The binder covers a mostly loop-built patch on PurS, a bacterial subunit of phosphoribosylformylglycinamidine synthase. Two stretches of the target lie side by side there, offering greasy side chains, exposed backbone and a few polar groups.

Target sequence: MYKVKVYVTLREGILDPQGVAIKQSLAQLGYSEVQDVRAGKYLELLIEKTDRDLDDVIREVCGRVLSNPVIEDYRYEIEECVAP

The starting design is a 74-residue minibinder: SSFADEFLKLLKKLKKATTIEEIKEILKSLKKLQEEVDDDDDDDDDDDEIMKRNLREAITYYYYVAKQLIKNQQ

This is the structural model for those sequences.
Amino acid sequence: MYKVKVYVTLREGILDPQGVAIKQSLAQLGYSEVQDVRAGKYLELLIEKTDRDLDDVIREVCGRVLSNPVIEDYRYEIEECVAP
Amino acid sequence: SSFADEFLKLLKKLKKATTIEEIKEILKSLKKLQEEVDDDDDDDDDDDEIMKRNLREAITYYYYVAKQLIKNQQ
Repeated sequence: MYKVKVYVTLREGILDPQGVAIKQSLAQLGYSEVQDVRAGKYLELLIEKTDRDLDDVIREVCGRVLSNPVIEDYRYEIEECVAP
Repeated sequence: SSFADEFLKLLKKLKKATTIEEIKEILKSLKKLQEEVDDDDDDDDDDDEIMKRNLREAITYYYYVAKQLIKNQQ
């Protein structure tokens, strides 16, 4: 089994409404030194070892389902699960 | 491709917008772009179909983001 950590973020230069709202809340609470907030998605996948190339599977899933490539970038890290 | 490029230019303008009038102009441009993408029947394969769906979804989402920004600045 592989554990795959996926990080999905908005592409640079694109307005993040959630980040704007969080920054405004922080400023109202007195944390104006926080100049930018960018929210993203963190996903953990548990993937069986198969005959398919693992990187190919991850890239298909990320590009077709987990992210919108028009507005988002993704990256991932692969961990092998410890055998019992 | 050229629709995606136009869309991304509009999103960059939206991020920099400081007045309701700027946001209203961007809203009009997003609506026009949505109509142009909806009229395009160029579906060559599965990857193009996915990209066009992703573009339509992103345009729709940011259209309503722009509407909400106008509402919040009034």

The binder rests its first and third helices on the target stretches from Leu10 to Pro17 and from Arg64 to Ile71. Every structure and outcome here comes from comparing computed interfaces, and none is measured. Each round makes several replacements in the reference, the best design so far, and they carry forward only if the variant improves on it. Replacements always refer to the binder.

Round 1. Would p.Lys15Met with p.Arg53Lys be a gain or a loss for binding to the target?

Result: A predicted loss. Binder Lys15 lies against target Gly13 and Leu15, close to the like charge of target Arg38. Methionine removes that charge but only grazes Gly13. On the third helix, binder Arg53 hydrogen-bonds to the backbone of target Arg64, and the shorter lysine finds no lasting partner. Keeping a positive charge is apparently not enough to keep that bond.

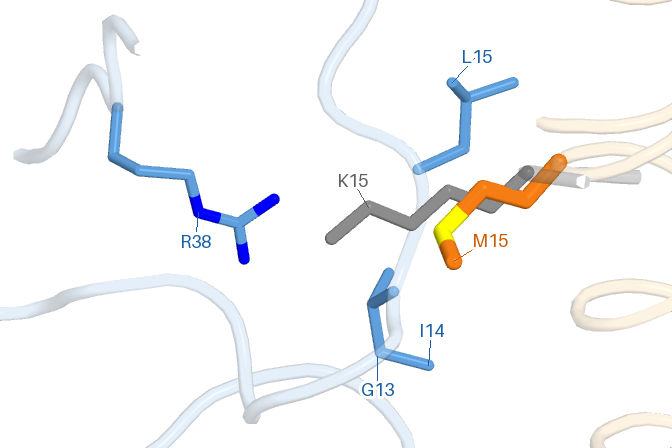
The p.Lys15Met site with target Gly13, Leu15 and Arg38; in close-ups the old side chain is gray, the new one orange and the target's residues blue. In every panel, a dashed line is a polar contact in that particular model; the discussion ignores those that don't recur across predictions.

Round 2. What verdict would you give p.Asp47Thr with p.Ala58Leu for binding the target?

Result: Unfavourable; predicted binding goes down. Neutral threonine gives up the salt bridge from binder Asp47 to target Arg64. Leucine at 58 reaches target Asn68 and Val70 as well as Ile71, and binder Leu8 settles on Val70, but binder Phe7, Leu55 and Tyr62 each lose some packing. The larger side chain may be crowding its neighbours.

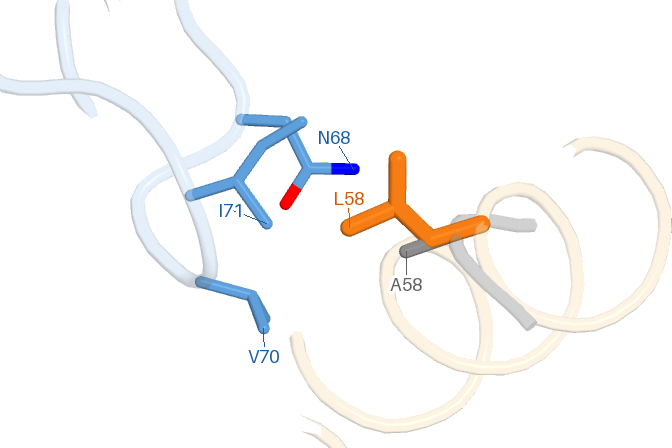
The p.Ala58Leu site with target Asn68, Val70 and Ile71.

Round 3. Would you expect p.Lys15Glu, p.Met51Ala and p.Tyr61Val to help this binder engage the target?

Result: No, they are predicted to hinder engagement. Glutamate looks like a partner for target Arg38, yet it forms no salt bridge and merely brushes target Gly13. The smaller residues at 51 and 61 lose light touches on target Val70 and Pro17, respectively. Binder Ala58 picks up Val70, which seems too little compensation.

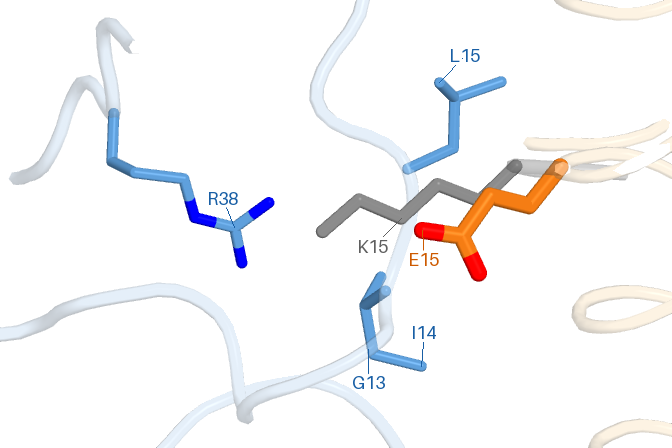
The p.Lys15Glu site with target Gly13, Leu15 and Arg38.

Round 4. Any binding penalty from p.Leu8Val, p.Leu55Asp and p.Tyr62Ile?

Result: Yes, a predicted penalty. Binder Tyr62 nestles against target Ile14, Leu15 and Ile71 and hydrogen-bonds to the Leu15 backbone; isoleucine keeps none of this. Aspartate at 55 is a poor chemical match for greasy target Val70 and hardly meets it, while valine at 8 loses its faint contacts. Binder Phe3 and Tyr61 find new packing, but the design still falls short.

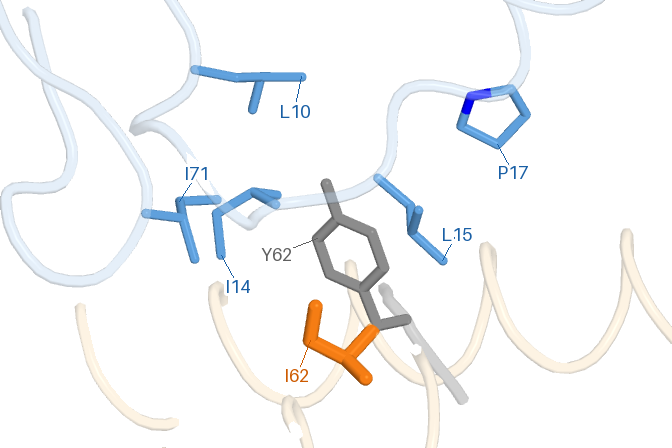
The p.Tyr62Ile site with target Ile14, Leu15 and Ile71.

Round 5. Would p.Phe7Leu with p.Tyr62Glu be a gain or a loss?

Result: A large predicted loss. The complex cannot be modelled with confidence, so only the old contacts can guide us. Binder Phe7 covers target Val70 and Ile71, and binder Tyr62 shares Ile71. Removing both rings and bringing a charge to this hydrophobic surface plausibly undermines the centre of the interface.

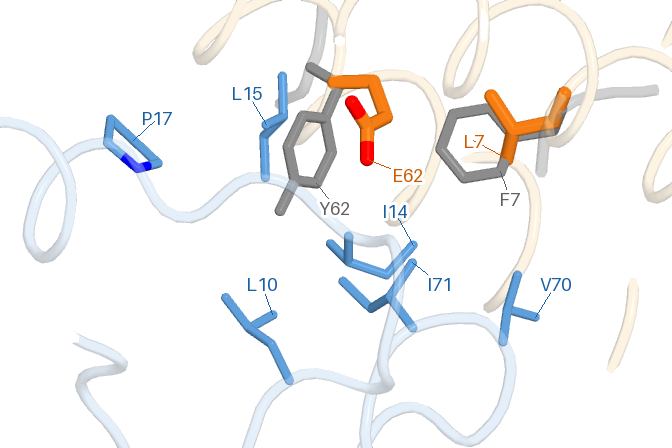
The p.Tyr62Glu and p.Phe7Leu sites with target Ile14, Leu15, Val70 and Ile71.

Round 6. What is your verdict on p.Ile50Glu with p.Tyr62Trp?

Result: Unfavourable; modelled binding falls. Glutamate at 50 exchanges packing against target Arg64 for a salt bridge to it. Tryptophan keeps target Ile14 and Ile71 and reaches target Leu10, but loses both the packing and the backbone bond at target Leu15. A new salt bridge and a bigger ring need not add up to a better fit.

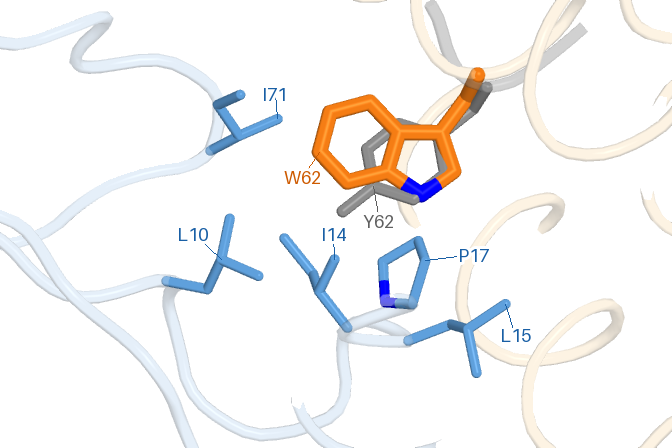
The p.Tyr62Trp site with target Leu10, Ile14, Leu15 and Ile71.

Round 7. Should p.Leu14Gln with p.Lys15Met help engagement?

Result: No, the pair is expected to hinder it. Both new side chains still lie against target Leu15, although position 15 no longer packs against target Gly13. Polar glutamine is probably a poorer neighbour for a leucine than the hydrocarbon it replaces.

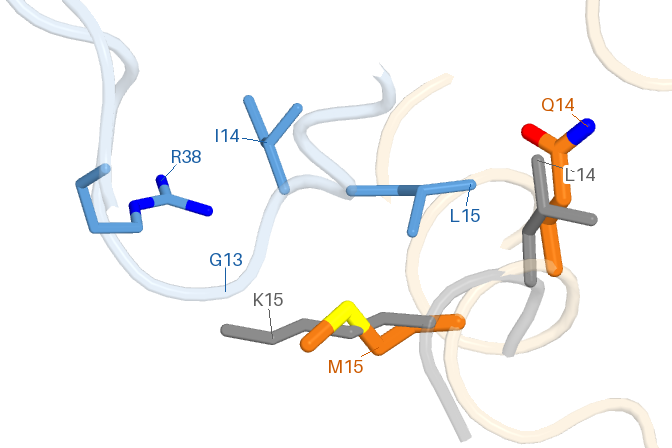
The p.Lys15Met and p.Leu14Gln sites with target Gly13, Ile14 and Leu15.

Round 8. Is there a binding penalty from p.Arg53Glu, p.Leu55Val and p.Ala58Thr?

Result: Yes, a computed penalty. Glutamate cannot donate the hydrogen bond that binder Arg53 gives the target backbone, and the shorter valine scarcely reaches target Val70. Threonine adds a hydrogen bond to target Asn68, but binder Phe7 loses target Ile71 and binder Tyr62 loses target Ile14. Both contacts also vanish in round 2, suggesting that position 58 has little spare room.

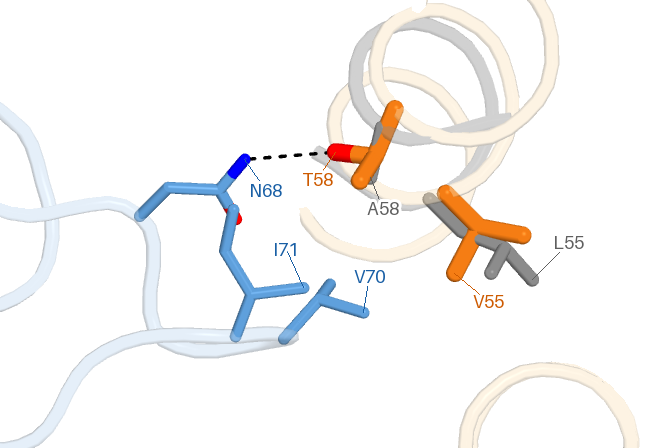
The p.Ala58Thr and p.Leu55Val sites with target Asn68, Val70 and Ile71.

Round 9. Gain or loss: what would p.Leu8Phe with p.Lys15Arg bring?

Result: A large loss in predicted binding. Phenylalanine packs against target Arg11 and Ile14, which the leucine only skims. Arginine keeps target Leu15 but lets go of target Gly13. These modest contact changes do not explain so steep a fall.

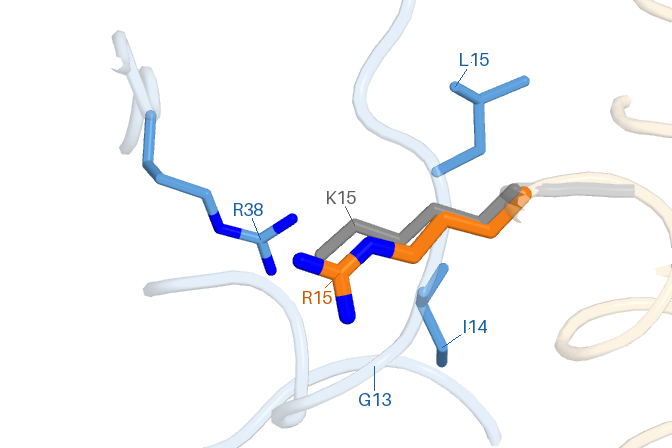
The p.Lys15Arg site with target Gly13, Leu15 and Arg38.

Round 10. How would you judge p.Lys15Phe, p.Arg53Glu and p.Tyr62Ile?

Result: Strongly unfavourable; predicted binding drops sharply, and no reliable arrangement of the two chains emerges. The side chains of binder Arg53 and Tyr62 bond to the target backbone on opposite sides of the patch. Removing both, along with the lysine beside target Gly13, may leave too little to locate the binder.

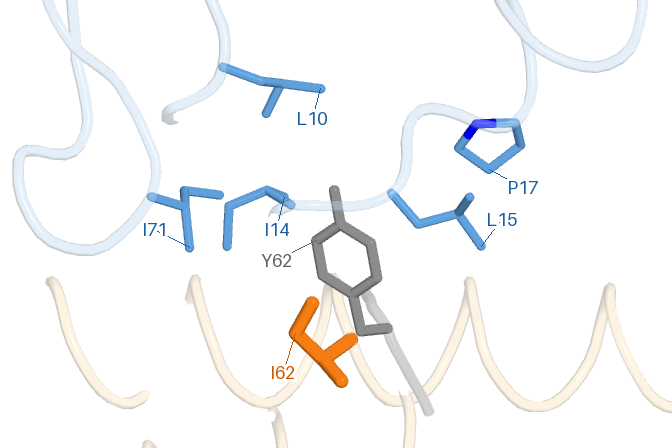
The p.Tyr62Ile site with target Ile14, Leu15 and Ile71.

Round 11. Would you expect p.Asn54Tyr with p.Tyr62Leu to help the binder engage?

Result: No, they should hinder it severely, and the predicted placement becomes uncertain. Binder Asn54 sits against target Asn68 and hydrogen-bonds to it through its own backbone, a close approach that a bulky ring might obstruct. Leucine at 62, meanwhile, has no hydroxyl to offer the target Leu15 backbone.

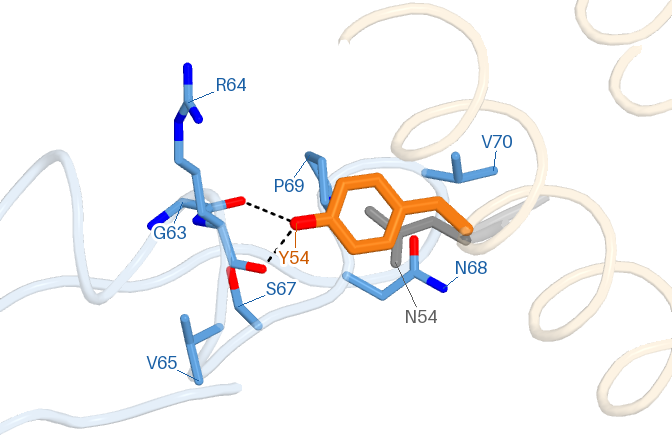
The p.Asn54Tyr site with target Arg64, Asn68 and Val70.

Round 12. Any penalty from p.Leu11Val, p.Lys15Phe and p.Tyr61Phe?

Result: Yes, a heavy predicted penalty, with no trustworthy model of the complex. Binder Leu11 rests on target Ile14, and valine is both shorter and less suited to a helix. Phenylalanine at 15 also appears in round 10, so its bulk is another suspect. Binder Tyr61 only brushes target Pro17, but none of the three can be singled out.

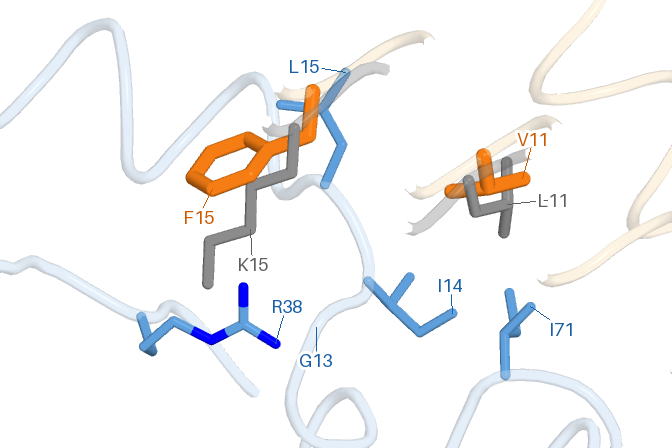
The p.Lys15Phe and p.Leu11Val sites with target Gly13, Ile14 and Leu15.

Round 13. Would p.Leu11His with p.Asp47Leu be a gain or a loss for binding?

Result: A modelled loss. Histidine still meets target Ile14, but leucine at 47 forfeits the salt bridge to target Arg64. Other contacts shift: binder Tyr61 gains target Ile71 and a bond to the target Leu15 backbone, while binder Lys15 and Leu55 lose packing. The missing acid, shared with round 2, is a plausible contributor.

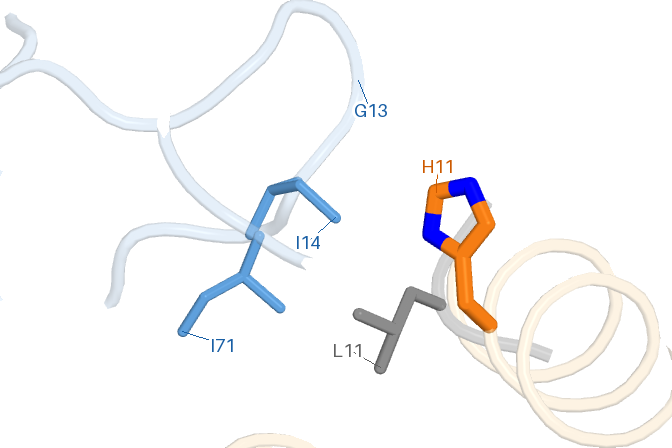
The p.Leu11His site with target Gly13, Ile14 and Ile71.

Round 14. What verdict would you give p.Lys15Ala, p.Ile50Val and p.Tyr62Met?

Result: Unfavourable; computed binding goes down. Valine preserves the packing on target Arg64, but alanine hardly reaches target Leu15 and flexible methionine holds none of the tyrosine's contacts. Binder Tyr61 moves onto target Leu10 and Ile14, while binder Leu14 and Leu55 slip off their partners. Target Leu15 is left poorly covered, which probably matters. The starting design remains the reference.

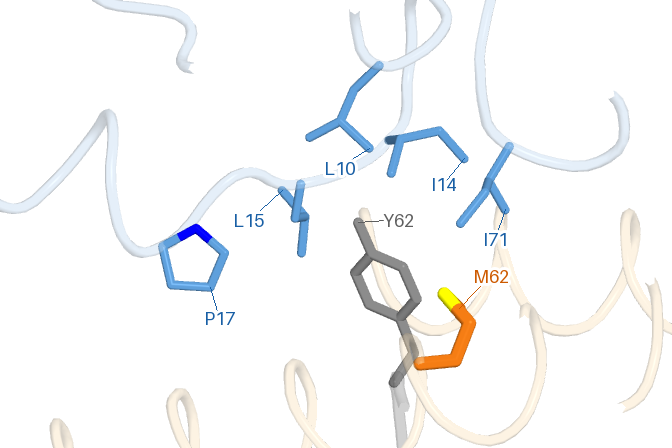
The p.Tyr62Met site with target Ile14, Leu15 and Ile71.

Round 15. Would you expect p.Ile50Leu with p.Tyr64Gly to help this binder engage the target?

Result: Yes, they are predicted to help, and this variant becomes the reference. Leucine packs against target Arg64 just as isoleucine does, and binder position 64 has no lasting target contact before or after. The contacts therefore do not explain the gain. Leucine's greater liking for helices could contribute, but so could the removal of the tyrosine.

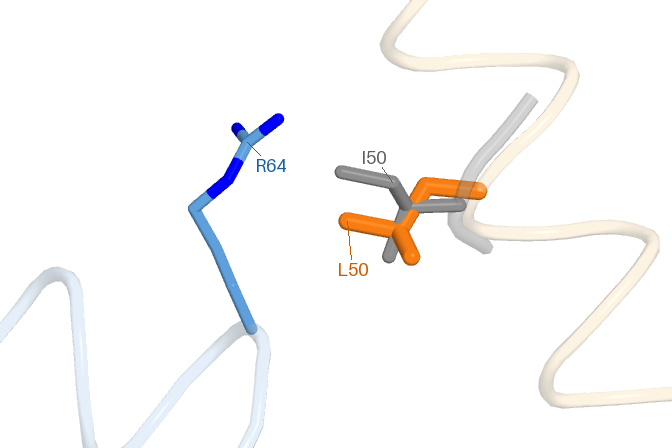
The p.Ile50Leu site with target Arg64.

Round 16. Is there any binding penalty from p.Leu8Arg, p.Leu14Lys and p.Arg53Met?

Result: Yes, a severe one in the prediction, which no longer places the binder with confidence. Arginine at 8 would bring a like charge near target Arg11, and lysine at 14 would put a charge beside greasy target Leu15. Methionine cannot supply the bond to the target Arg64 backbone. Any of these could contribute, and the round 15 design stays the reference.

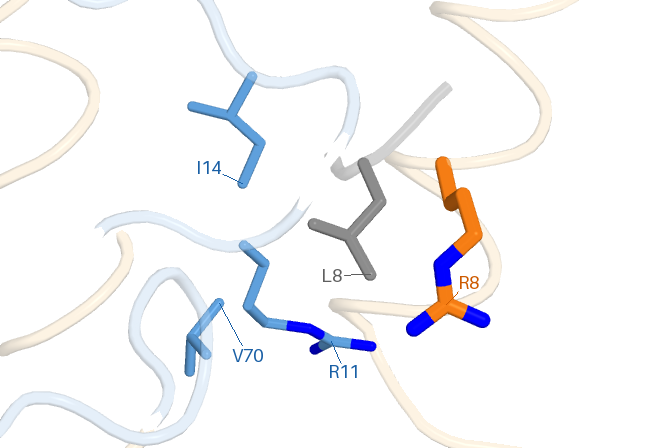
The p.Leu8Arg variant laid onto the earlier design's pose, with target Arg11, Ile14 and Val70.

Round 17. Would p.Leu8Ile, p.Tyr62Phe and p.Val65Thr be a gain or a loss?

Result: A predicted loss. Isoleucine at 8 keeps the same faint contacts, and threonine at 65 still rests on target Pro17. Phenylalanine holds target Ile14 and Ile71 but loses the packing and hydrogen bond at target Leu15. That points to the tyrosine hydroxyl as useful, though the accompanying replacements prevent a firm conclusion.

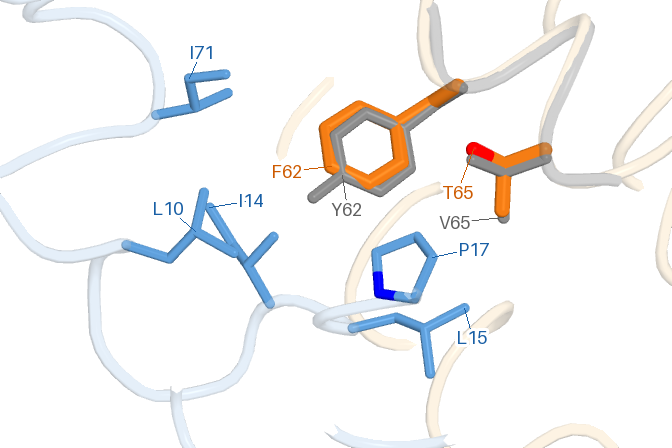
The p.Tyr62Phe and p.Val65Thr sites with target Ile14, Leu15, Pro17 and Ile71.

Round 18. What verdict would you give p.Leu8His, p.Met51Arg and p.Leu69Met?

Result: Favourable; predicted binding goes up, and all three carry forward. Histidine hydrogen-bonds to the backbone of target Val70, where leucine only grazes the surface. Binder Met51 packs against Val70 in the reference, and arginine gives that up, while binder Ala58 shifts from target Ile71 to Val70. Position 69 remains in light contact with target Leu15. The new hydrogen bond is an appealing explanation, but it is not tested alone.

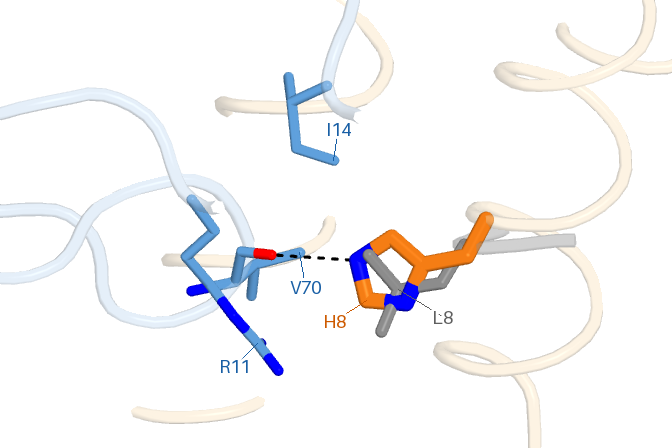
The p.Leu8His site with target Arg11, Ile14 and Val70.

The best design combines p.Ile50Leu and p.Tyr64Gly with p.Leu8His, p.Met51Arg and p.Leu69Met. Its interface is modelled with confidence, and its predicted binding is far better than that of the start.

Final sequence: SSFADEFHKLLKKLKKATTIEEIKEILKSLKKLQEEVDDDDDDDDDDDELRKRNLREAITYYYGVAKQMIKNQQ

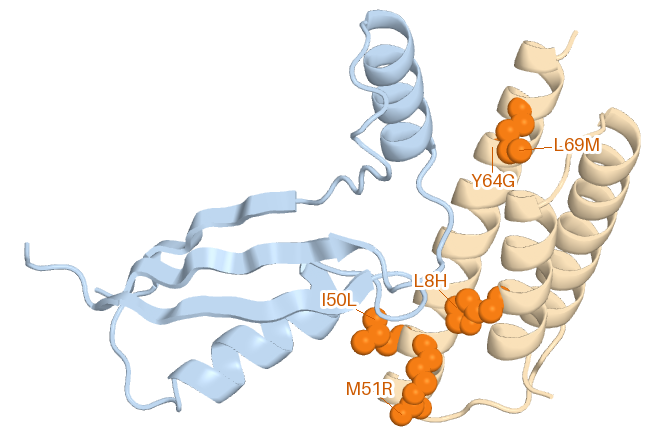
The whole final complex, with the target pale blue, the binder pale orange and the side chains that differ from the start as orange spheres.

Since replacements always come in groups, the lessons for individual positions are inferences. The predictions favour hydrophobic cover over target Ile14, Leu15, Val70 and Ile71, supplied by binder Phe7, Leu11, Leu14, Leu55 and Tyr62, with a small alanine at 58. At the margins, binder Lys15 lies along target Leu15 and binder Val65 on target Pro17.

They also favour well-placed polar groups: tyrosine at 62 for the target Leu15 backbone, histidine at 8 for the target Val70 backbone, and a compact asparagine at 54 against target Asn68. Target Arg64 is best served by an acid at 47, a leucine at 50 and an arginine at 53 that reaches its backbone.

The predictions argue against charges on the hydrophobic centre, extra bulk at 54 or 58, and exchanging Lys15 merely to escape target Arg38. Above all they favour keeping Tyr62, whose combination of ring packing and backbone hydrogen bond no substitute tried here reproduces.